Engineer: The target is an Rha family transcriptional regulator, possibly just one domain of it, and the binder is a nanobody.

Target sequence: MTPIERLVEYFGSQTKTAAALGVSQASVSYWATGITRMSADKAFLAEELTGGVITARELCSAPAQSTAA

Starting nanobody: QVQLQESGGGLVQPGGSLRLSCAASGFTSSNAVMSWVRQAPGEGREWVSDIFLIGGLKFYADSVKGRFTIARDNVKNTLYLLMDSLKSDDTAVYYCARGEPGGSIDNDDGWHWGQGTQVTVSS

Backbone model:
Amino acid sequence: MTPIERLVEYFGSQTKTAAALGVSQASVSYWATGITRMSADKAFLAEELTGGVITARELCSAPAQSTAA
Amino acid sequence: QVQLQESGGGLVQPGGSLRLSCAASGFTSSNAVMSWVRQAPGEGREWVSDIFLIGGLKFYADSVKGRFTIARDNVKNTLYLLMDSLKSDDTAVYYCARGEPGGSIDNDDGWHWGQGTQVTVSS
Repeated sequence: MTPIERLVEYFGSQTKTAAALGVSQASVSYWATGITRMSADKAFLAEELTGGVITARELCSAPAQSTAA
Repeated sequence: QVQLQESGGGLVQPGGSLRLSCAASGFTSSNAVMSWVRQAPGEGREWVSDIFLIGGLKFYADSVKGRFTIARDNVKNTLYLLMDSLKSDDTAVYYCARGEPGGSIDNDDGWHWGQGTQVTVSS
């Protein structure tokens, strides 16, 4: 599973993941499909909220169709 | 030995309020999710609310948003469900459950359940 898929599984859904990180569900979907990349500040928040089970390092290193910084 | 015990159920009129409690004992992991799940007669289990113990994040089913509040007392190791504006559709046995984040509650692997407490909303 990708780090984004593991994060979504951790919270139980894309909707819950979006609420946890203060973003839209569409943003999470774009991260999961590789259309956009998760920002560094959201990645560190996710690491904090999961107690390090999913790390910012692995979230920021996701490949795919990145077009943002 | 882990245990979850619900209490606080009862008979209440529509529009009324109840507070459910779930006393937890024997758990050693701090990285857990605790949930309220209800089951009405003749129906499947319906997820009501979650709280993630790391981060303190809370989630609610659409059917209960704005009416129910999940809370936890870390010192007493007790989970609460504050139910306001109760409706007849809220009639169910309410279960407390605890598991690891990312595990499926339907799978029961790594999830622990209480025995349930009856809530009846009737005029």

Where does the nanobody sit?

Analyst: On a mostly helical patch that includes target Y10, F11, K16, A20 and L49. All structures and changes in binding described here are predictions, with no measurement behind them. Numbering is sequential along each chain and follows no antibody scheme.

Engineer: Each variant is compared with the parent sequence, the best design so far. What does F59I in CDR2 do?

Analyst: Predicted affinity is essentially unchanged. F59 rests against target K16, while isoleucine also reaches A19 and A20. Elsewhere, binder N31 loses its hydrogen bond to target Y10, so gains and losses may cancel. The parent sequence keeps F59.

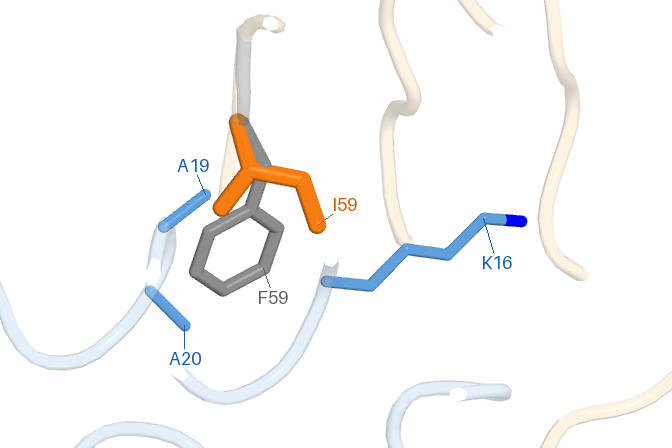
F59I near target K16, A19 and A20, with the old binder overlaid on the new pose, the old side chain gray, the new one orange and target residues blue. The close-ups each come from a single predicted structure, whose polar contacts are dashed; the description keeps to bonds found in a majority of the models.

Engineer: And D50N, also in CDR2?

Analyst: It is expected to reduce affinity sharply. Binder D50 forms a salt bridge with target K16, and the variant has no reliable pose. Asparagine is similar in size but neutral, which suggests that the charge matters.

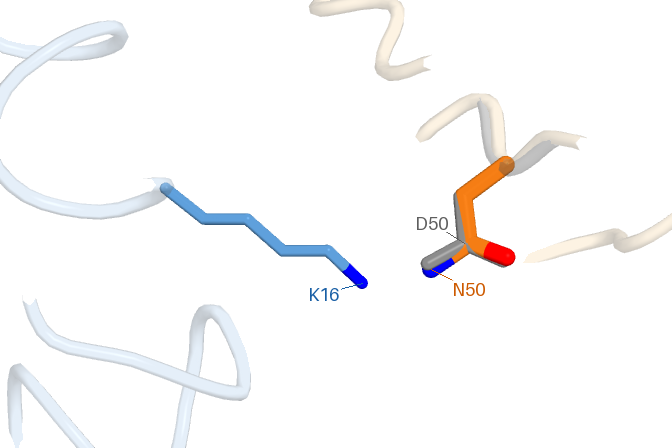
D50N overlaid on the earlier pose, beside target K16.

Engineer: What about F52V in the same loop?

Analyst: That ranks far worse. F52 lies against target Y10 and F11, and with valine the nanobody cannot be placed confidently. The short side chain probably cannot cover that aromatic pair.

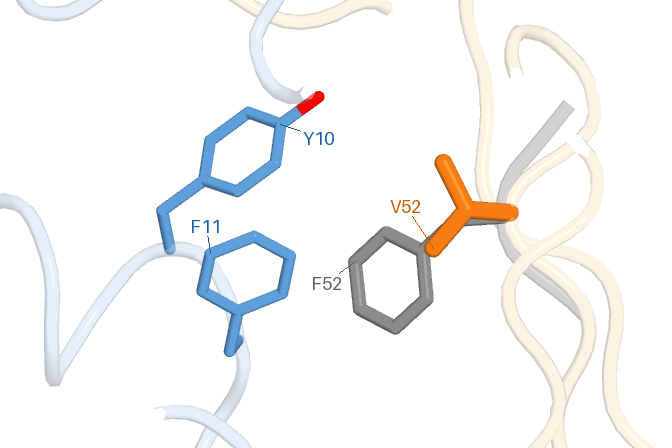
F52V overlaid on the earlier pose, with target Y10 and F11.

Engineer: How does N31R/G55Q/F59V/P101D fare, across all three CDRs?

Analyst: The predicted effect is strongly negative, with no dependable pose. In the parent sequence, N31 and P101 meet target Y10, G55 grazes target L49, and F59 covers target K16. Added bulk or charge around Y10 could be responsible, but the mutations cannot be separated.

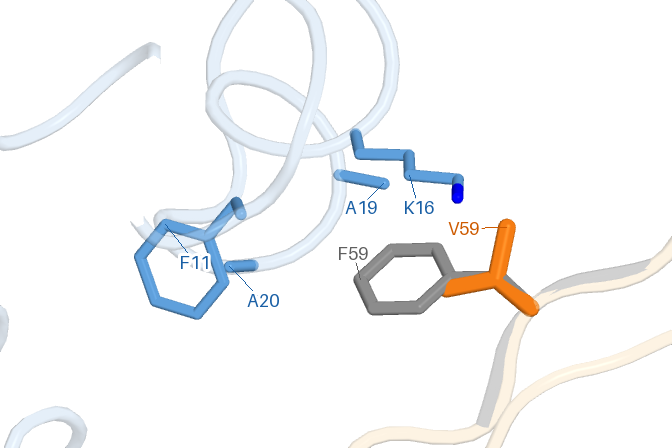
F59V overlaid on the earlier pose, with target F11, K16, A19 and A20.

Engineer: And F59Q alone?

Analyst: It is computed to be highly unfavorable. No trustworthy pose shows what replaces the ring's contact with target K16. Since isoleucine is tolerated, this position seems to need a hydrophobic group against the lysine's carbon chain.

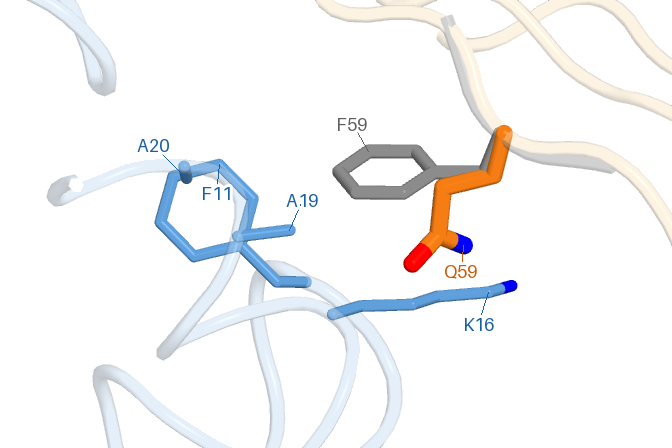
F59Q overlaid on the earlier pose, with target F11, K16, A19 and A20.

Engineer: What happens with L57Q/K58I/G99R/I105V, in CDR2 and CDR3?

Analyst: It ranks better and becomes the parent sequence. Q57 lies against target F11, A20 and L49, as leucine does. R99 brushes target E9 and Y10, where glycine has no steady contact, and binder N31 gains a hydrogen bond to the target T50 backbone. Positions 58 and 105 have no lasting contact before or after. The new interactions may help, but no single mutation can take the credit.

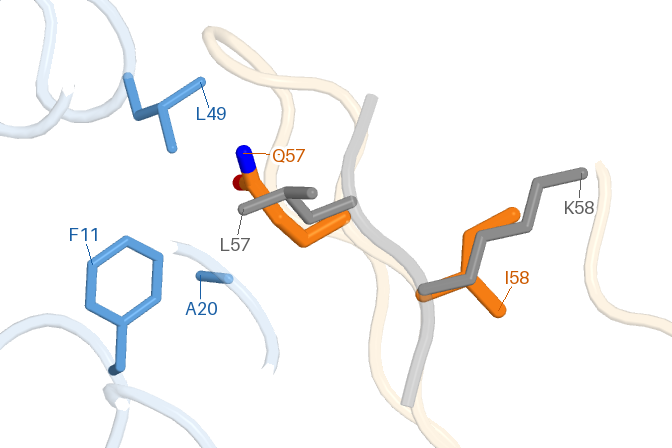
L57Q/K58I with target F11, A20 and L49.

Engineer: From there, what does Q57I/R99G/D108E/D109P do?

Analyst: A large loss of affinity is expected, and the pose is uncertain. The variant alters the side chain facing target F11, A20 and L49 and removes the arginine near E9 and Y10. Binder D108 and D109 have no steady target contact, though proline could reshape CDR3.

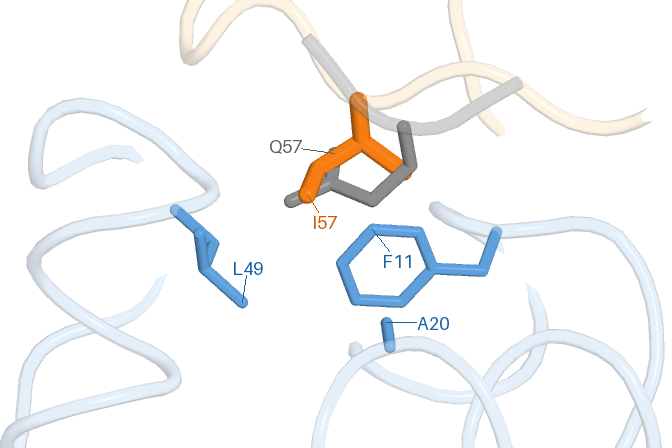
Q57I with target F11, A20 and L49.

Engineer: And S30R/Q57I/R99S/V105I?

Analyst: The predicted effect is negative. I57 keeps target A20 and L49 but loses F11, S99 lacks arginine's light contacts, and binder N31 loses its bond to target T50. Positions 30 and 105 remain without stable contacts. Any of those losses could contribute.

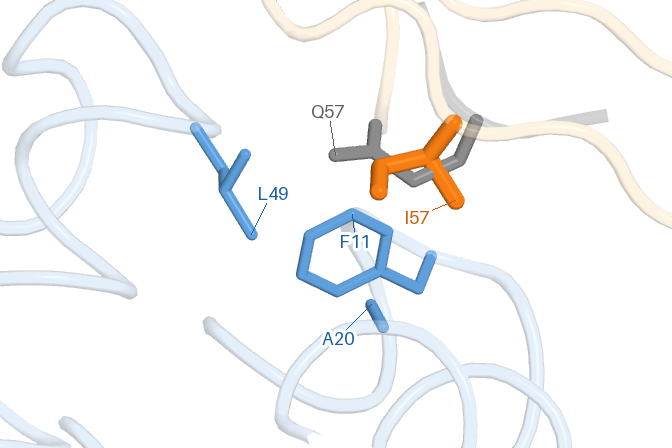
Q57I beside target F11, A20 and L49.

Engineer: What about A32G in CDR1?

Analyst: It is expected to enhance affinity and is carried forward. Alanine has no steady contact, and glycine only skims target Y10. However, binder I54 now settles against target G51, and binder F59 against target A19. Removing the methyl group may let the loops seat more closely.

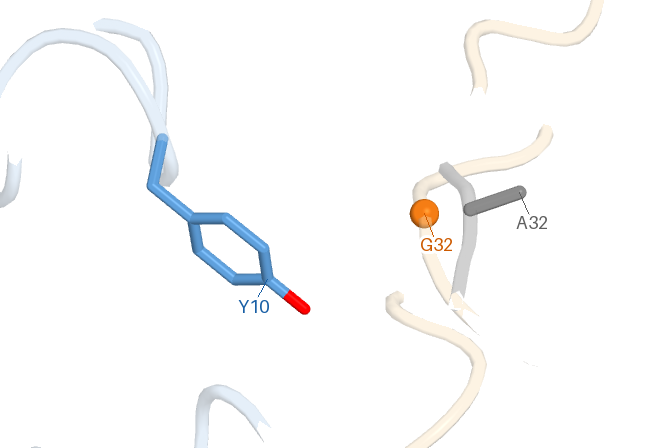
A32G beside target Y10.

Engineer: How does G55F/R99H compare?

Analyst: It ranks much worse, without a credible pose. In the current parent sequence, G55 makes a backbone-to-backbone hydrogen bond with target L49, and R99 bonds to the backbone of target E9 and Y10. Phenylalanine may disturb the former, and histidine may be too short for the latter.

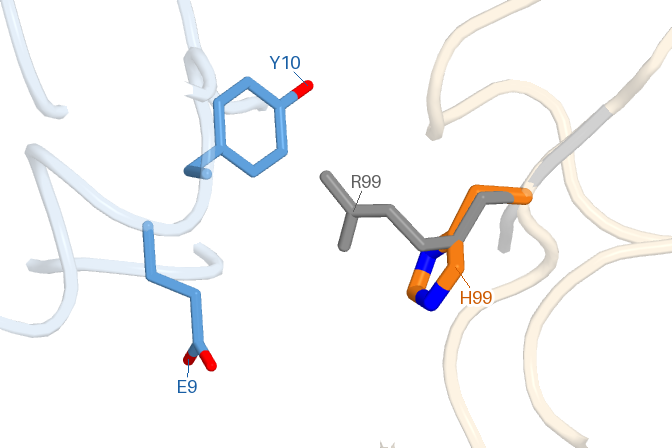
R99H overlaid on the earlier pose, with target E9 and Y10.

Engineer: What does N31V do in CDR1?

Analyst: It is computed to be very unfavorable. N31 hydrogen-bonds to target Y10 and the T50 backbone, whereas valine merely rests on Y10. The bond between binder G55 and target L49 also disappears. The amide appears to bridge two parts of the site as a nonpolar side chain cannot.

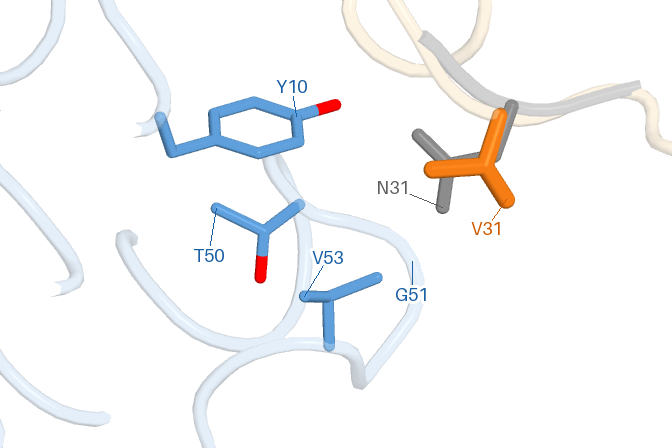
N31V with target Y10, T50, G51 and V53.

Engineer: And G55F by itself?

Analyst: Predicted affinity falls steeply. The ring contacts target E48 and L49, but the backbone bond to L49 is gone, and binder Q57 loses target A20. Glycine probably permits a close approach or backbone shape that the added packing cannot replace.

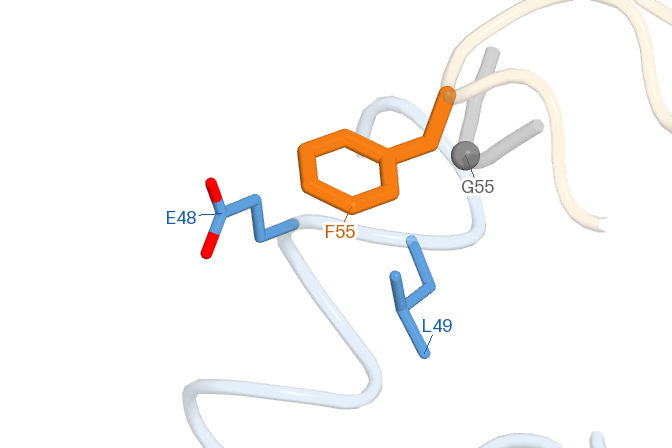
G55F with target E48 and L49.

Engineer: What comes of G32L/F52Y/G55N/R99F?

Analyst: It ranks far below the parent sequence and yields no convincing pose. Two glycines near target Y10 and L49 gain side chains, the ring against target Y10 and F11 gains a hydroxyl, and arginine's hydrogen-bonding group is removed. Crowding is plausible, but F52Y cannot be judged separately.

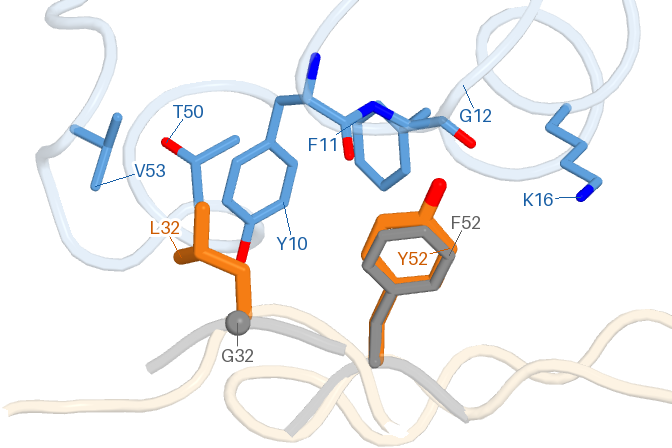
F52Y/G32L overlaid on the earlier pose, with target Y10, F11, G12, K16, T50 and V53.

Engineer: And P101M in CDR3?

Analyst: The predicted effect is about neutral, so proline stays. P101 contacts target Y10 and V53, while methionine keeps only Y10. Binder F59 also loses target A19, and R99 its bond to the target E9 backbone. The contacts do not explain why this costs so little.

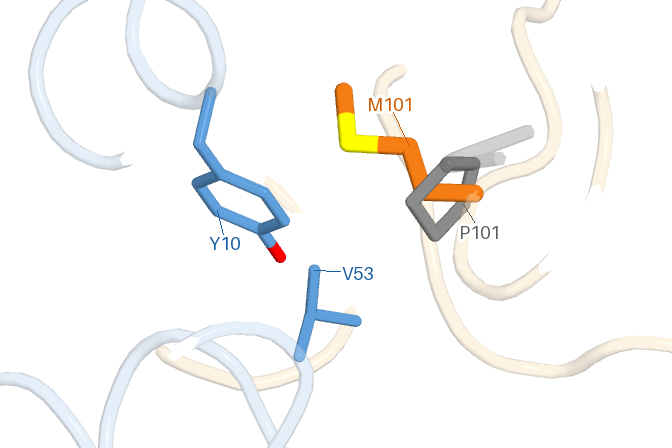
P101M with target Y10 and V53.

Engineer: What about D109E/G110S, further along CDR3?

Analyst: The pair is computed to be favorable and joins the parent sequence. Neither position contacts the target steadily, before or after. Binder V105, however, gains a hydrogen bond from its backbone to target E9 and nestles against target G12. The effect is probably indirect, through the loop's shape.

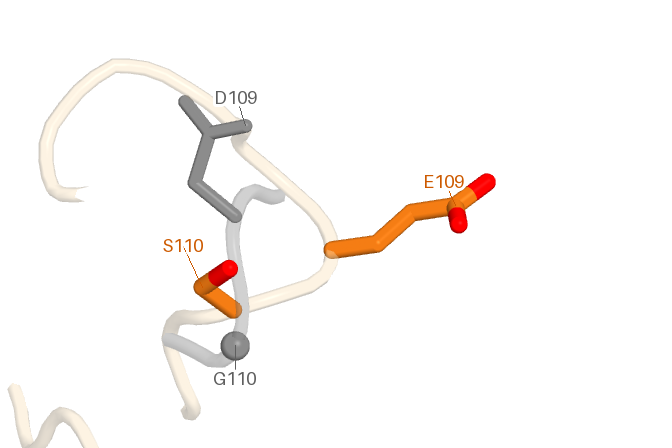
D109E/G110S with the old binder overlaid on the new pose and no target residue close enough to draw.

Engineer: How does F52W/G55L/P101W/D106H do?

Analyst: It is expected to reduce affinity greatly, and its placement is unresolved. In the parent sequence, F52 and P101 both meet target Y10, G55 bonds to target L49, and D106 grazes target E9. Two tryptophans may overfill the space, though replacing G55 could be enough.

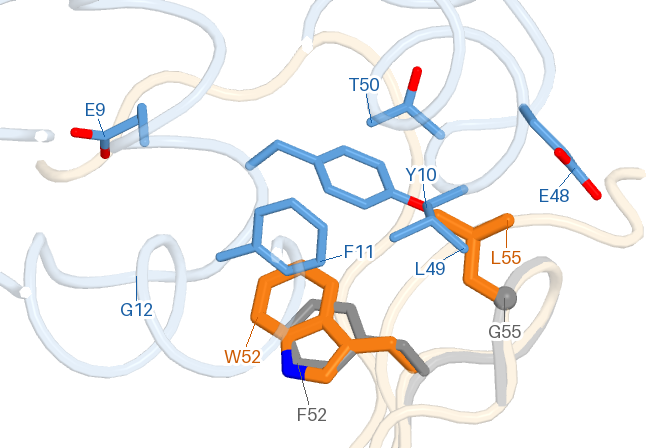
F52W/G55L overlaid on the earlier pose, with target residues including Y10, F11, E48 and L49.

Engineer: And N31S/G55L/S104F/D106T?

Analyst: The predicted effect is severely negative, with no reliable pose. The variant changes three hydrogen-bonding residues: N31 at target Y10 and T50, G55 at target L49, and S104 at target E9, which D106 also brushes. Losing those bonds is a plausible cause.

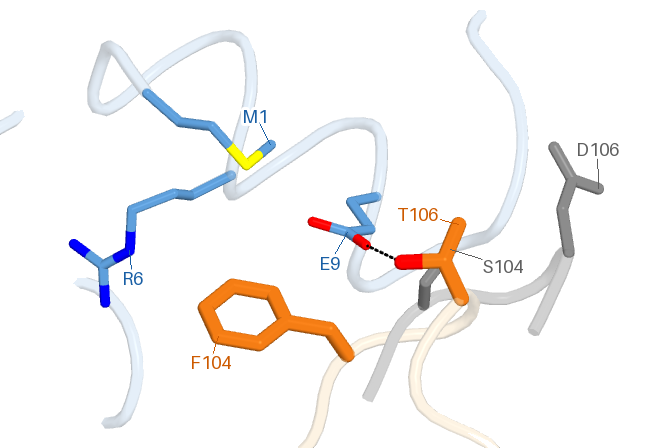
S104F/D106T with target M1, R6 and E9.

Engineer: What is the outcome for G32A/Q57I/R99G/G103I?

Analyst: It ranks far worse. Position 57 loses target F11, position 99 its bond to the target Y10 backbone, and positions 32 and 103 their faint contacts with target Y10 and E9. Binder N31 gives up its Y10 packing and T50 bond, and I54 leaves target G51. Binder F59 gains target F11, apparently too little to offset this broad loosening.

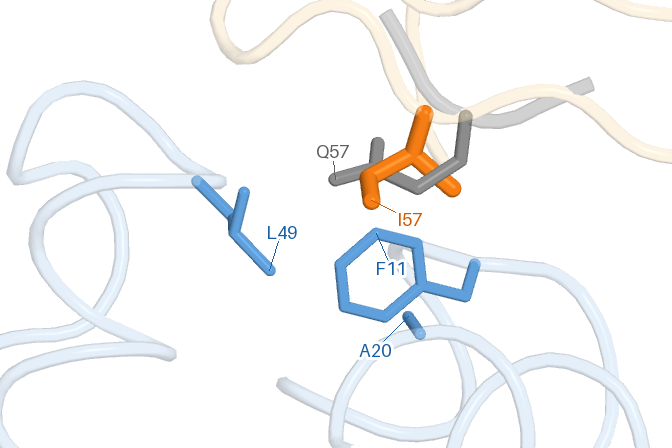
Q57I near target F11, A20 and L49.

Engineer: And N31S/D50E/I54M/G55I?

Analyst: It is computed to be strongly unfavorable, and no clear pose emerges. Besides replacing the hydrogen-bonding N31 and G55, it changes I54, which lies against target T50 and G51, and lengthens the acid paired with target K16. Glutamate keeps the charge, but its own effect is unknown.

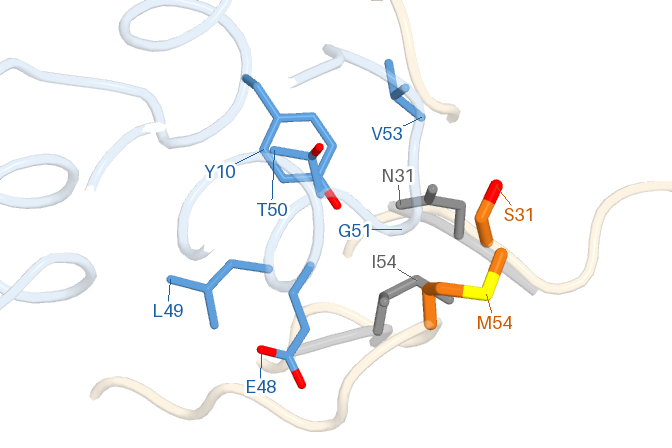
I54M/N31S with target Y10, E48, L49, T50, G51 and V53.

Engineer: Which design is best overall?

Analyst: The one carrying A32G/L57Q/K58I/G99R/I105V/D109E/G110S. It ranks far better than the start, with moderate confidence in its predicted interface.

Final sequence: QVQLQESGGGLVQPGGSLRLSCAASGFTSSNGVMSWVRQAPGEGREWVSDIFLIGGQIFYADSVKGRFTIARDNVKNTLYLLMDSLKSDDTAVYYCARREPGGSVDNDESWHWGQGTQVTVSS

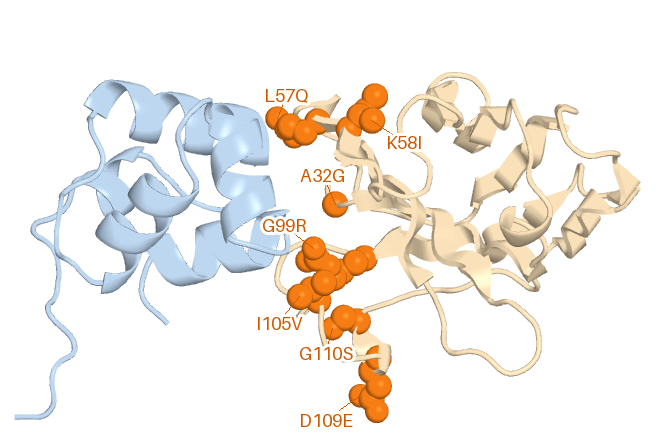
The whole final complex, with the target pale blue, the binder pale orange and side chains that differ from the start as orange spheres.

Engineer: What does this target want from a binder?

Analyst: Single mutations give the clearest guidance. The predictions favor binder F52 against target Y10 and F11, and the negatively charged D50 plus a hydrophobic residue at 59 around target K16. They also favor the N31 amide bridging target Y10 and T50, glycine at 55 for the backbone bond to target L49, and glycine over alanine at 32. Position 101 accepts proline or methionine against target Y10.

Support for Q57 against target F11, A20 and L49, and for R99 reaching the target Y10 backbone, comes only from combined mutations. The same holds for E109 and S110, which may help CDR3 lie along target E9 and G12.

The predictions argue against neutralizing D50, shrinking F52, making position 59 polar or position 31 nonpolar, and adding bulk at 55. Every improvement leaves those positions intact and changes residues around them.